# Minibinder design against a Peptostreptococcaceae response regulator

The binder covers a largely helical patch on a response regulator transcription factor from Peptostreptococcaceae, where exposed hydrophobic side chains lie among polar ones. All structures and binding effects described here are computed, and none has been checked by experiment.

The target, possibly one domain of the full protein: MKNILIVEDDTILNHGICFNLNADGFNVIPVYNLNDAREILKENNINLIILDVNLPDGNGFEFCKEIRQVSNIGILFLTACDMETDIIKGFKLGADDYITKPFSINILTQRVGG

The starting 88-residue minibinder: GIILKGDTVLARKIERYLELMLANLNVDAVIDVTPDGGRKNVRIEVTDLDSGRVYTLDMVHPDSDDLSEDAFDKIEDFVREIRAARAQ

A model of the two together, with the target as the first chain:
């Protein structure tokens, strides 16, 4: 079973993603900021991070860069960024995929399971 | 479709959450949020368009524009009930 960490400060979106991924059989851990994400990664085996770019305590791109120095954990960005330069930046930092907001929850679940 | 009654910020947030949880179900919903003396009375009615069955959740919510964790839990249980009934 894949262990998924969701880092998203929009509580409605975070709960909605968790509900749908749990229904698909994934073990999902929600956090709402980067500090809590770091604590979860210390104590848990995480296979995939679903990561918002804009968080109350930092930037998801910088967090991705931090993670890539020590890990190959899958990273899927959730982002409102609609400019090509921001998309290219995410992939250059080592992200595996990204989805722009607003997005279909069905598309997210297929990308996670696929 | 989802119909909102009691034009509040909370009703819009419940709508957002239901859209995420009901996205692949053929249903209609009515969300009615009514202030009541420092609390909010929430009624959610979901109609299964395949069977015609109607499901109703009534709950009391704190006087807040943000969904409480208890509200998330109750709405999740409600949706799980609907999904379980459809699988029969």
């Amino acid at each position: 079973m894949k262990n998924i960490l969701i880092v998203e400060d929009d509580t409605i979106l975070n709960h909605g993603i968790c509900f749908n991924l749990n229904a698909d059989g994934f073990n999902v851990i929600p956090v709402y900021n980067l500090n809590d994400a770091r604590e979860i990664l210390k104590e848990n085996n995480i296979n995939l991070i679903i990561l918002d770019v804009n968080l109350p305590d930092g930037n998801g791109f910088e967090f991705c860069k931090e993670i890539r120095q020590v890990s190959n954990i899958g990273i899927l960005f959730l982002t409102a960024c609609d400019m090509e330069t921001d998309i290219i930046k995410g992939f250059k930092l080592g992200a595996d995929d990204y989805i722009t907001k607003p997005f279909s929850i069905n598309i997210l679940t297929q990308r996670v399971g696929g | 479709g989802i119909i909102l009654k009691g034009d509040t910020v909370l009703a819009r947030k419940i709508e957002r959450y239901l859209e995420l949880m009901l996205a692949n179900l053929n249903v209609d919903a009515v969300i009615d949020v009514t202030p009541d003396g420092g609390r909010k009375n929430v009624r959610i009615e979901v109609t299964d368009l395949d069977s015609g069955r109607v499901y109703t959740l009534d709950m009391v919510h704190p006087d807040s524009d943000d969904l409480s964790e208890d509200a998330f839990d109750k709405i999740e249980d409600f949706v799980r009930e609907i999904r379980a009934a459809r699988a029969q």

On the target, the patch centres on a helix bearing Thr11, Ile12, Leu13, His15, Gly16, Phe19 and Asn20. Around it lie Ile105 and Asn106, from another helix, and the loop residues Asp10 and Tyr32. The binder meets this surface mainly with its two helices. Each mutant is made from the template, meaning the best design so far, and is compared with it.

1. Leucine 22 to methionine. Leu22, in the binder's first helix, has no steady contact with the target. Modelling the change suggests better binding, and this mutant becomes the template. Met22 makes no steady contact either, so the contacts do not explain the gain. The more flexible side chain may act indirectly, through the binder's own packing.

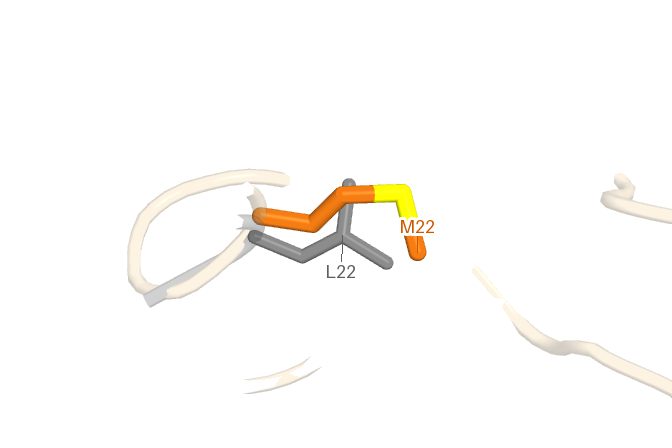
Leucine 22 to methionine, with the old side chain gray and the new one orange; target residues are blue in these close-ups, though none is near enough to appear here. These views use one predicted model apiece and draw its polar contacts as dashes; the text counts only contacts that most of the models share.

2. Phenylalanine 72 to isoleucine. From the second helix, Phe72 rests against the target's Thr11, Ile12 and His15. Modelled with the target, the mutant appears a much weaker binder, and the template is kept. No reliable bound arrangement emerges, so Ile72 cannot be assigned contacts. Isoleucine is hydrophobic but shorter and branched, and probably cannot replace a flat ring spanning three target residues.

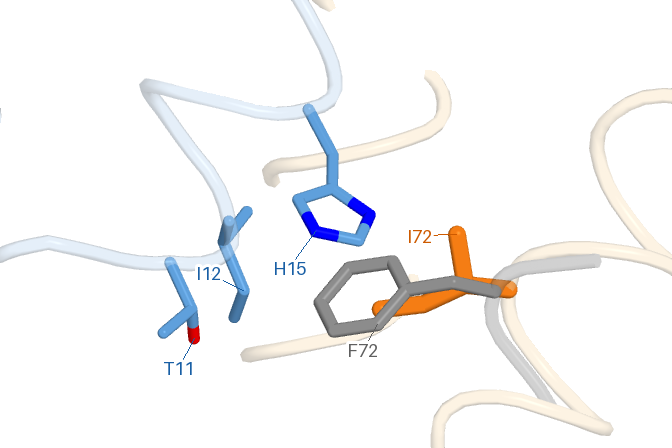
Phenylalanine 72 to isoleucine, shown with the target's Thr11, Ile12 and His15.

3. Leucine 20 to glutamine. Leu20, in the first helix, lies against the target's Ile12, Leu13 and Gly16 and forms a backbone hydrogen bond to Asn20 of the target. Predicted binding goes down, so leucine stays. Gln20 keeps the hydrogen bond and the contacts with Leu13 and Gly16, but trades Ile12 for Ile105. A polar amide is likely a poorer match for these nonpolar surroundings.

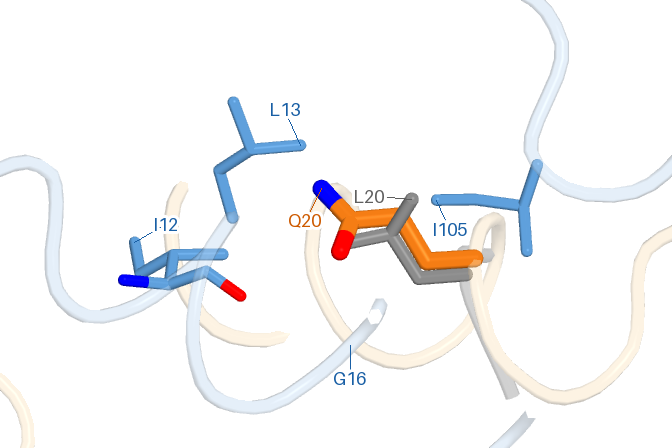
Leucine 20 to glutamine, shown with the target's Ile12, Leu13, Gly16 and Ile105.

4. Phenylalanine 72 to arginine. This again replaces the ring that covers the target's Thr11, Ile12 and His15. Computed binding suffers badly, and the change is dropped. As with isoleucine, the complex cannot be modelled with confidence. Arginine has the length, but it is flexible and charged. The two results together suggest that neither reach nor hydrophobicity alone makes up for the aromatic ring.

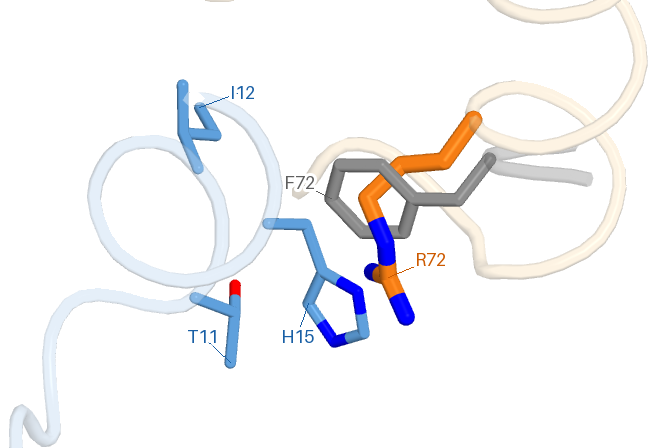
Phenylalanine 72 to arginine, shown with the target's Thr11, Ile12 and His15.

5. Glutamate 69 to alanine. Glu69, in the second helix, hydrogen-bonds to the target's His15. Carrying alanine, the binder is expected to hold the target about as well as the template, which is retained. Ala69 has no steady target contact. The lost bond evidently adds little, perhaps because water can satisfy both partners equally well.

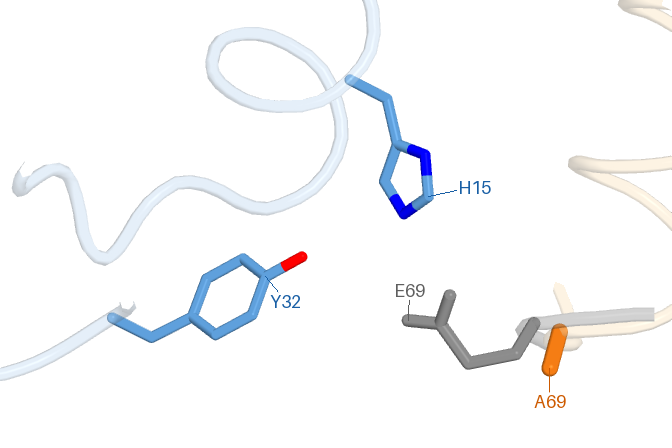
Glutamate 69 to alanine, shown with the target's His15 and Tyr32.

6. Asparagine 24 to tyrosine. In the template, Asn24 sits in the loop after the first helix and hydrogen-bonds to the target's Asn106. The calculation points to poorer binding, and asparagine is kept. Tyr24 leans on Asn106 without making that bond. A small amide seems to suit this polar partner better than a bulky ring does, although tyrosine might also disturb the loop.

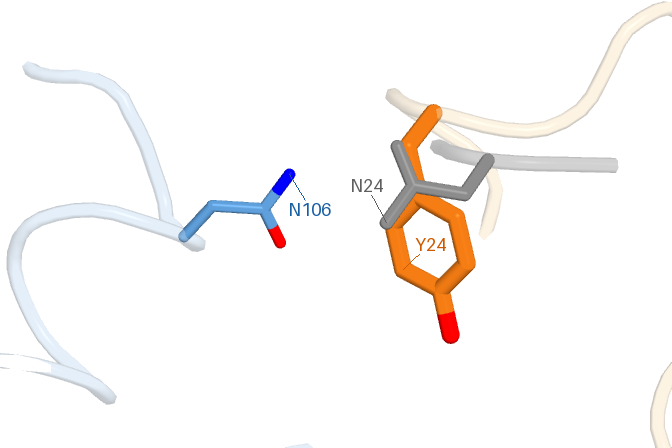
Asparagine 24 to tyrosine, shown with the target's Asn106.

7. Leucine 20 to glutamate. The leucine in question contacts the target's Ile12, Leu13 and Gly16, with a backbone hydrogen bond to Asn20. In the modelled complex this mutant looks far weaker, and it is set aside. Glu20 only grazes the target's Leu13, Gly16, Asn20 and Ile105, and the hydrogen bond is gone. Stripping water from a carboxylate is costly on a hydrophobic surface, which would explain why it fares worse than the similarly shaped, neutral glutamine.

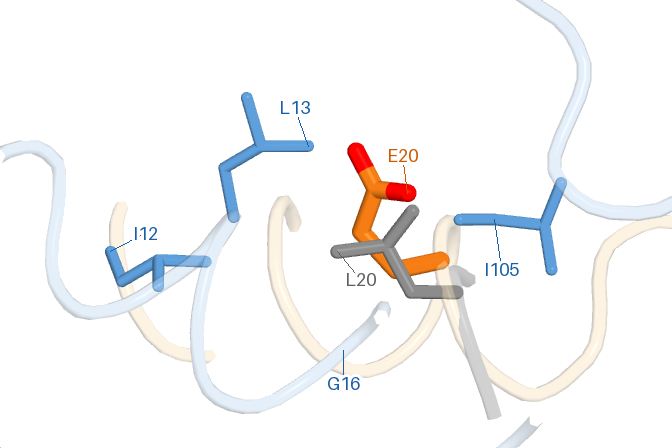
Leucine 20 to glutamate, shown with the target's Ile12, Leu13, Gly16 and Ile105.

8. Leucine 67 to arginine. Leu67, in the loop leading into the second helix, touches the target's Ile12. Predicted binding falls sharply, leaving the template as it is. The mutant has no dependable placement on the target. A long, charged side chain may disrupt the cluster of binder residues around Ile12, or unsettle the loop itself.

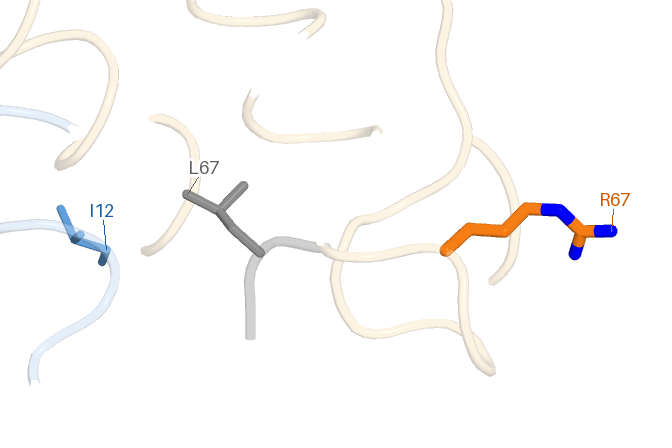
Leucine 67 to arginine, laid onto the template's pose and shown with the target's Ile12.

9. Arginine 16 to glycine. Arg16, in the first helix, forms a salt bridge with the target's Asp10 and lies along Ile12. Binding is predicted to suffer greatly, and arginine remains. Gly16 of the binder has no salt bridge and hardly reaches Ile12. Glycine also tends to destabilize helices, so lost charge, lost packing and a looser helix are all possible causes, which this mutant cannot separate.

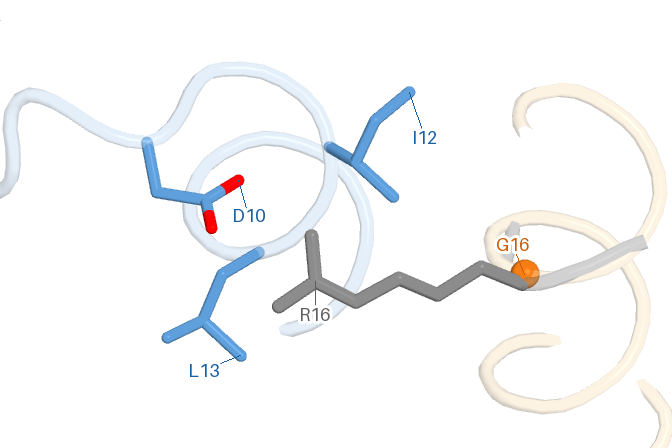
Arginine 16 to glycine, shown with the target's Asp10, Ile12 and Leu13.

10. Methionine 21 to valine. Met21, in the first helix, sits against the target's Phe19. With valine, the binder forms a stronger computed interaction than the template does, so Val21 joins Met22 in the new template. Val21 contacts the same Phe19, and no new partner accounts for the gain. A branched, less flexible side chain may fit the ring with less loss of freedom on binding.

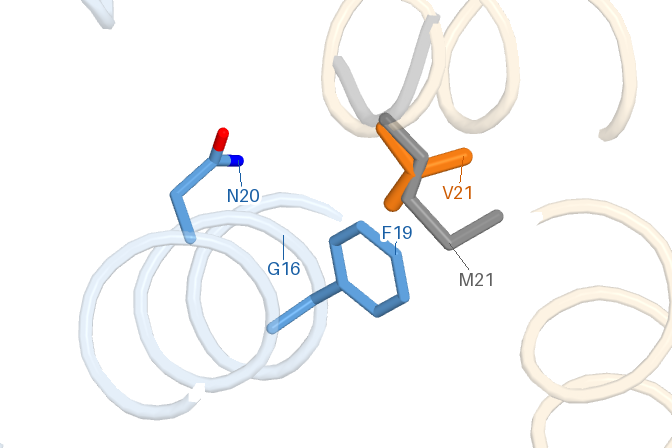
Methionine 21 to valine, shown with the target's Gly16, Phe19 and Asn20.

11. Valine 60 to threonine. Val60 lies in the binder's fourth strand and makes no steady target contact. Modelling suggests essentially unchanged binding, and the change is not carried forward. Thr60 also stays clear of the target. Threonine has nearly the shape of valine and suits a strand, so it probably leaves the binding face undisturbed.

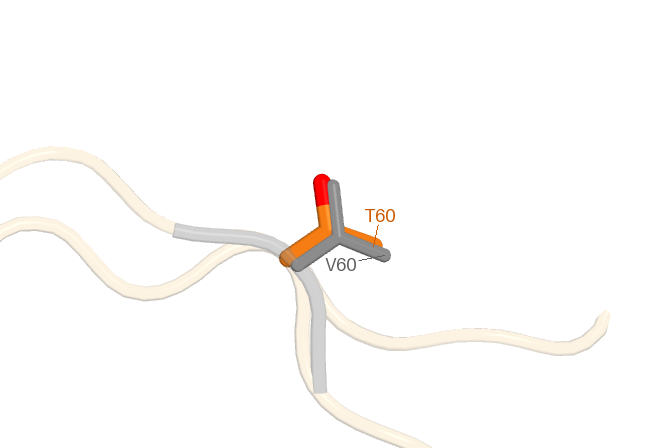
Valine 60 to threonine, with no target residue near enough to be drawn.

12. Valine 79 to leucine. Val79, in the second helix, contacts the target's Phe19. The modelled mutant seems no different as a binder, and the template stands. Leu79 still meets Phe19, and the binder's Arg83 now settles against that ring too, while Leu67 loses its contact with the target's Ile12. These shifts may offset each other. They also hint that the effect of arginine at position 67 involves more than a missing contact.

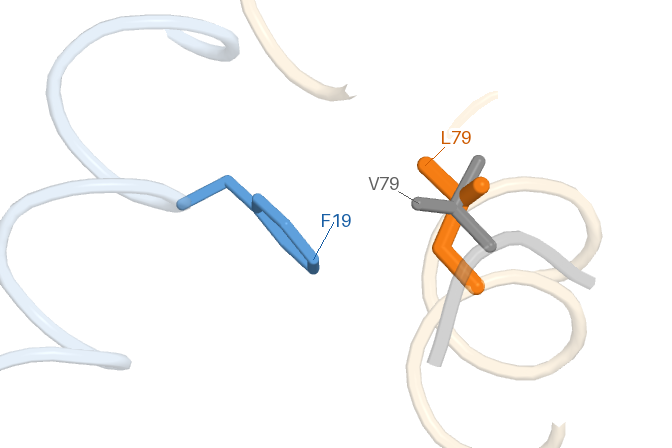
Valine 79 to leucine, shown with the target's Phe19.

13. Arginine 83 to leucine. Arg83, farther along the second helix, only brushes the target's Phe19 in the template. Predicted binding stays about where it is, and arginine is kept. Leu83 makes a fuller contact with Phe19. The binder's Val21, Glu76, Val79 and Arg80 already surround that ring, so another neighbour may have little to add.

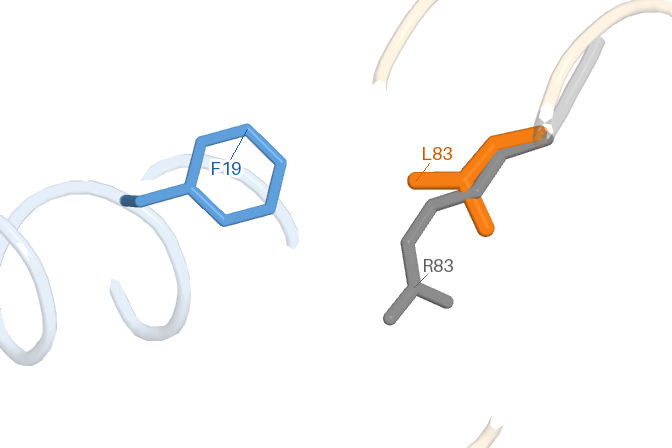
Arginine 83 to leucine, shown with the target's Phe19.

14. Alanine 23 to threonine. Ala23, in the loop after the first helix, makes only glancing contact with the target's Ile105 and Asn106. Computed binding is largely unaffected, and the template keeps alanine. Thr23 does reach Ile105 properly, but a small extra contact at the edge of the site appears to count for little.

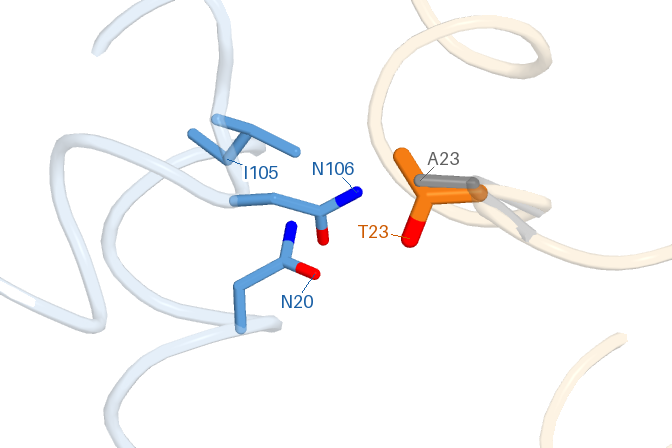
Alanine 23 to threonine, shown with the target's Asn20, Ile105 and Asn106.

15. Leucine 20 to valine. Leu20 spans the target's Ile12, Leu13 and Gly16 and has its backbone hydrogen bond to Asn20. Carrying valine, the binder is expected to interact more weakly than the template, so leucine is retained. Val20 keeps the bond and the Gly16 contact and picks up Ile105, but loses Ile12 and Leu13. All three replacements here give up Ile12, which suggests that the position needs leucine's reach as well as its nonpolar character.

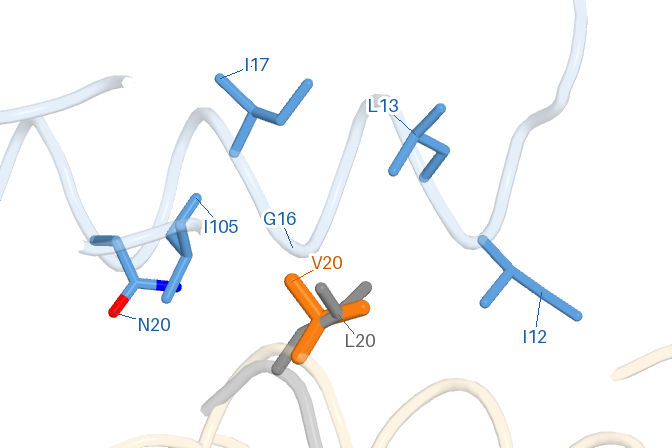
Leucine 20 to valine, shown with the target's Ile12, Leu13, Gly16, Ile17, Asn20 and Ile105.

16. Arginine 16 to lysine. Arg16 pairs with the target's Asp10 and runs alongside Ile12. The calculation indicates much the same binding, and the template is unchanged. Lys16 keeps the Ile12 contact but forms no salt bridge. Set beside the glycine mutant, this implies that the bridge is dispensable and that a long, helix-friendly side chain against Ile12 matters more. Both arginine and lysine are positive, so charge may still contribute.

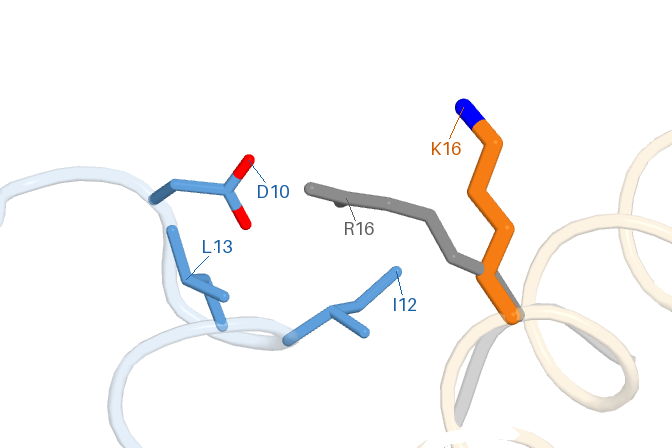
Arginine 16 to lysine, shown with the target's Asp10, Ile12 and Leu13.

17. Valine 21 to isoleucine. Val21 rests on the target's Phe19. Modelled in the complex, the mutant appears to bind about as well as the template, and valine stays. Ile21 contacts Phe19 too. Both residues branch next to the backbone, which fits the idea that branching, more than small size, gives the advantage over methionine.

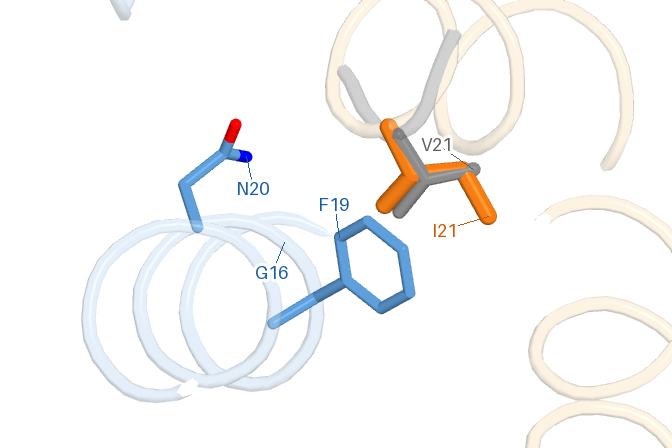
Valine 21 to isoleucine, shown with the target's Gly16, Phe19 and Asn20.

The best design overall is mutant 10, which carries leucine 22 to methionine and methionine 21 to valine. It is predicted to bind far better than the starting design, and its interface is modelled with confidence.

Its sequence: GIILKGDTVLARKIERYLELVMANLNVDAVIDVTPDGGRKNVRIEVTDLDSGRVYTLDMVHPDSDDLSEDAFDKIEDFVREIRAARAQ

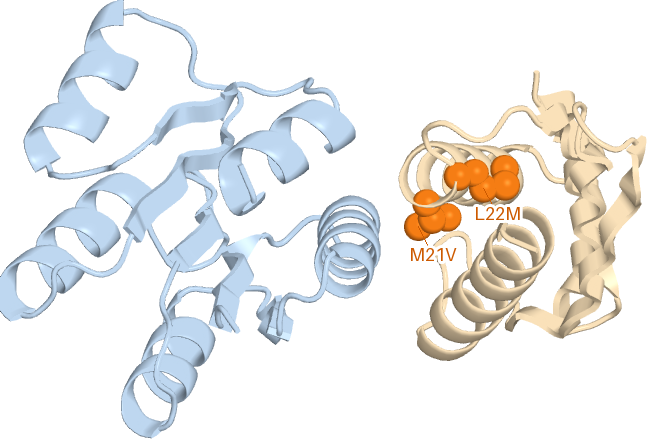
The whole final complex, with the target pale blue, the binder pale orange and the side chains that differ from the start as orange spheres.

For this target, the predictions favor close, nonpolar cover of the helix running from Ile12 to Phe19. The target's Ile12 is enclosed by the binder's Lys13, Arg16, Tyr17, Leu20, Leu67 and Phe72, of which Lys13 and Tyr17 are untested. The preferred side chains are leucine at binder position 20, the phenylalanine ring at 72, a long arginine or lysine at 16, and leucine rather than arginine at 67. Against the target's Phe19, a branched valine or isoleucine at 21 is favored, while extra packing from 79 or 83 brings no predicted gain. Methionine is preferred at 22, though it makes no steady target contact.

Among the polar contacts, the models favor keeping Asn24 opposite the target's Asn106, whereas the hydrogen bond to His15 and the salt bridge to Asp10 each appear optional. They disfavor charged residues at binder positions 20, 67 and 72, a shorter or polar residue at 20, loss of the ring at 72, glycine at 16 and tyrosine at 24.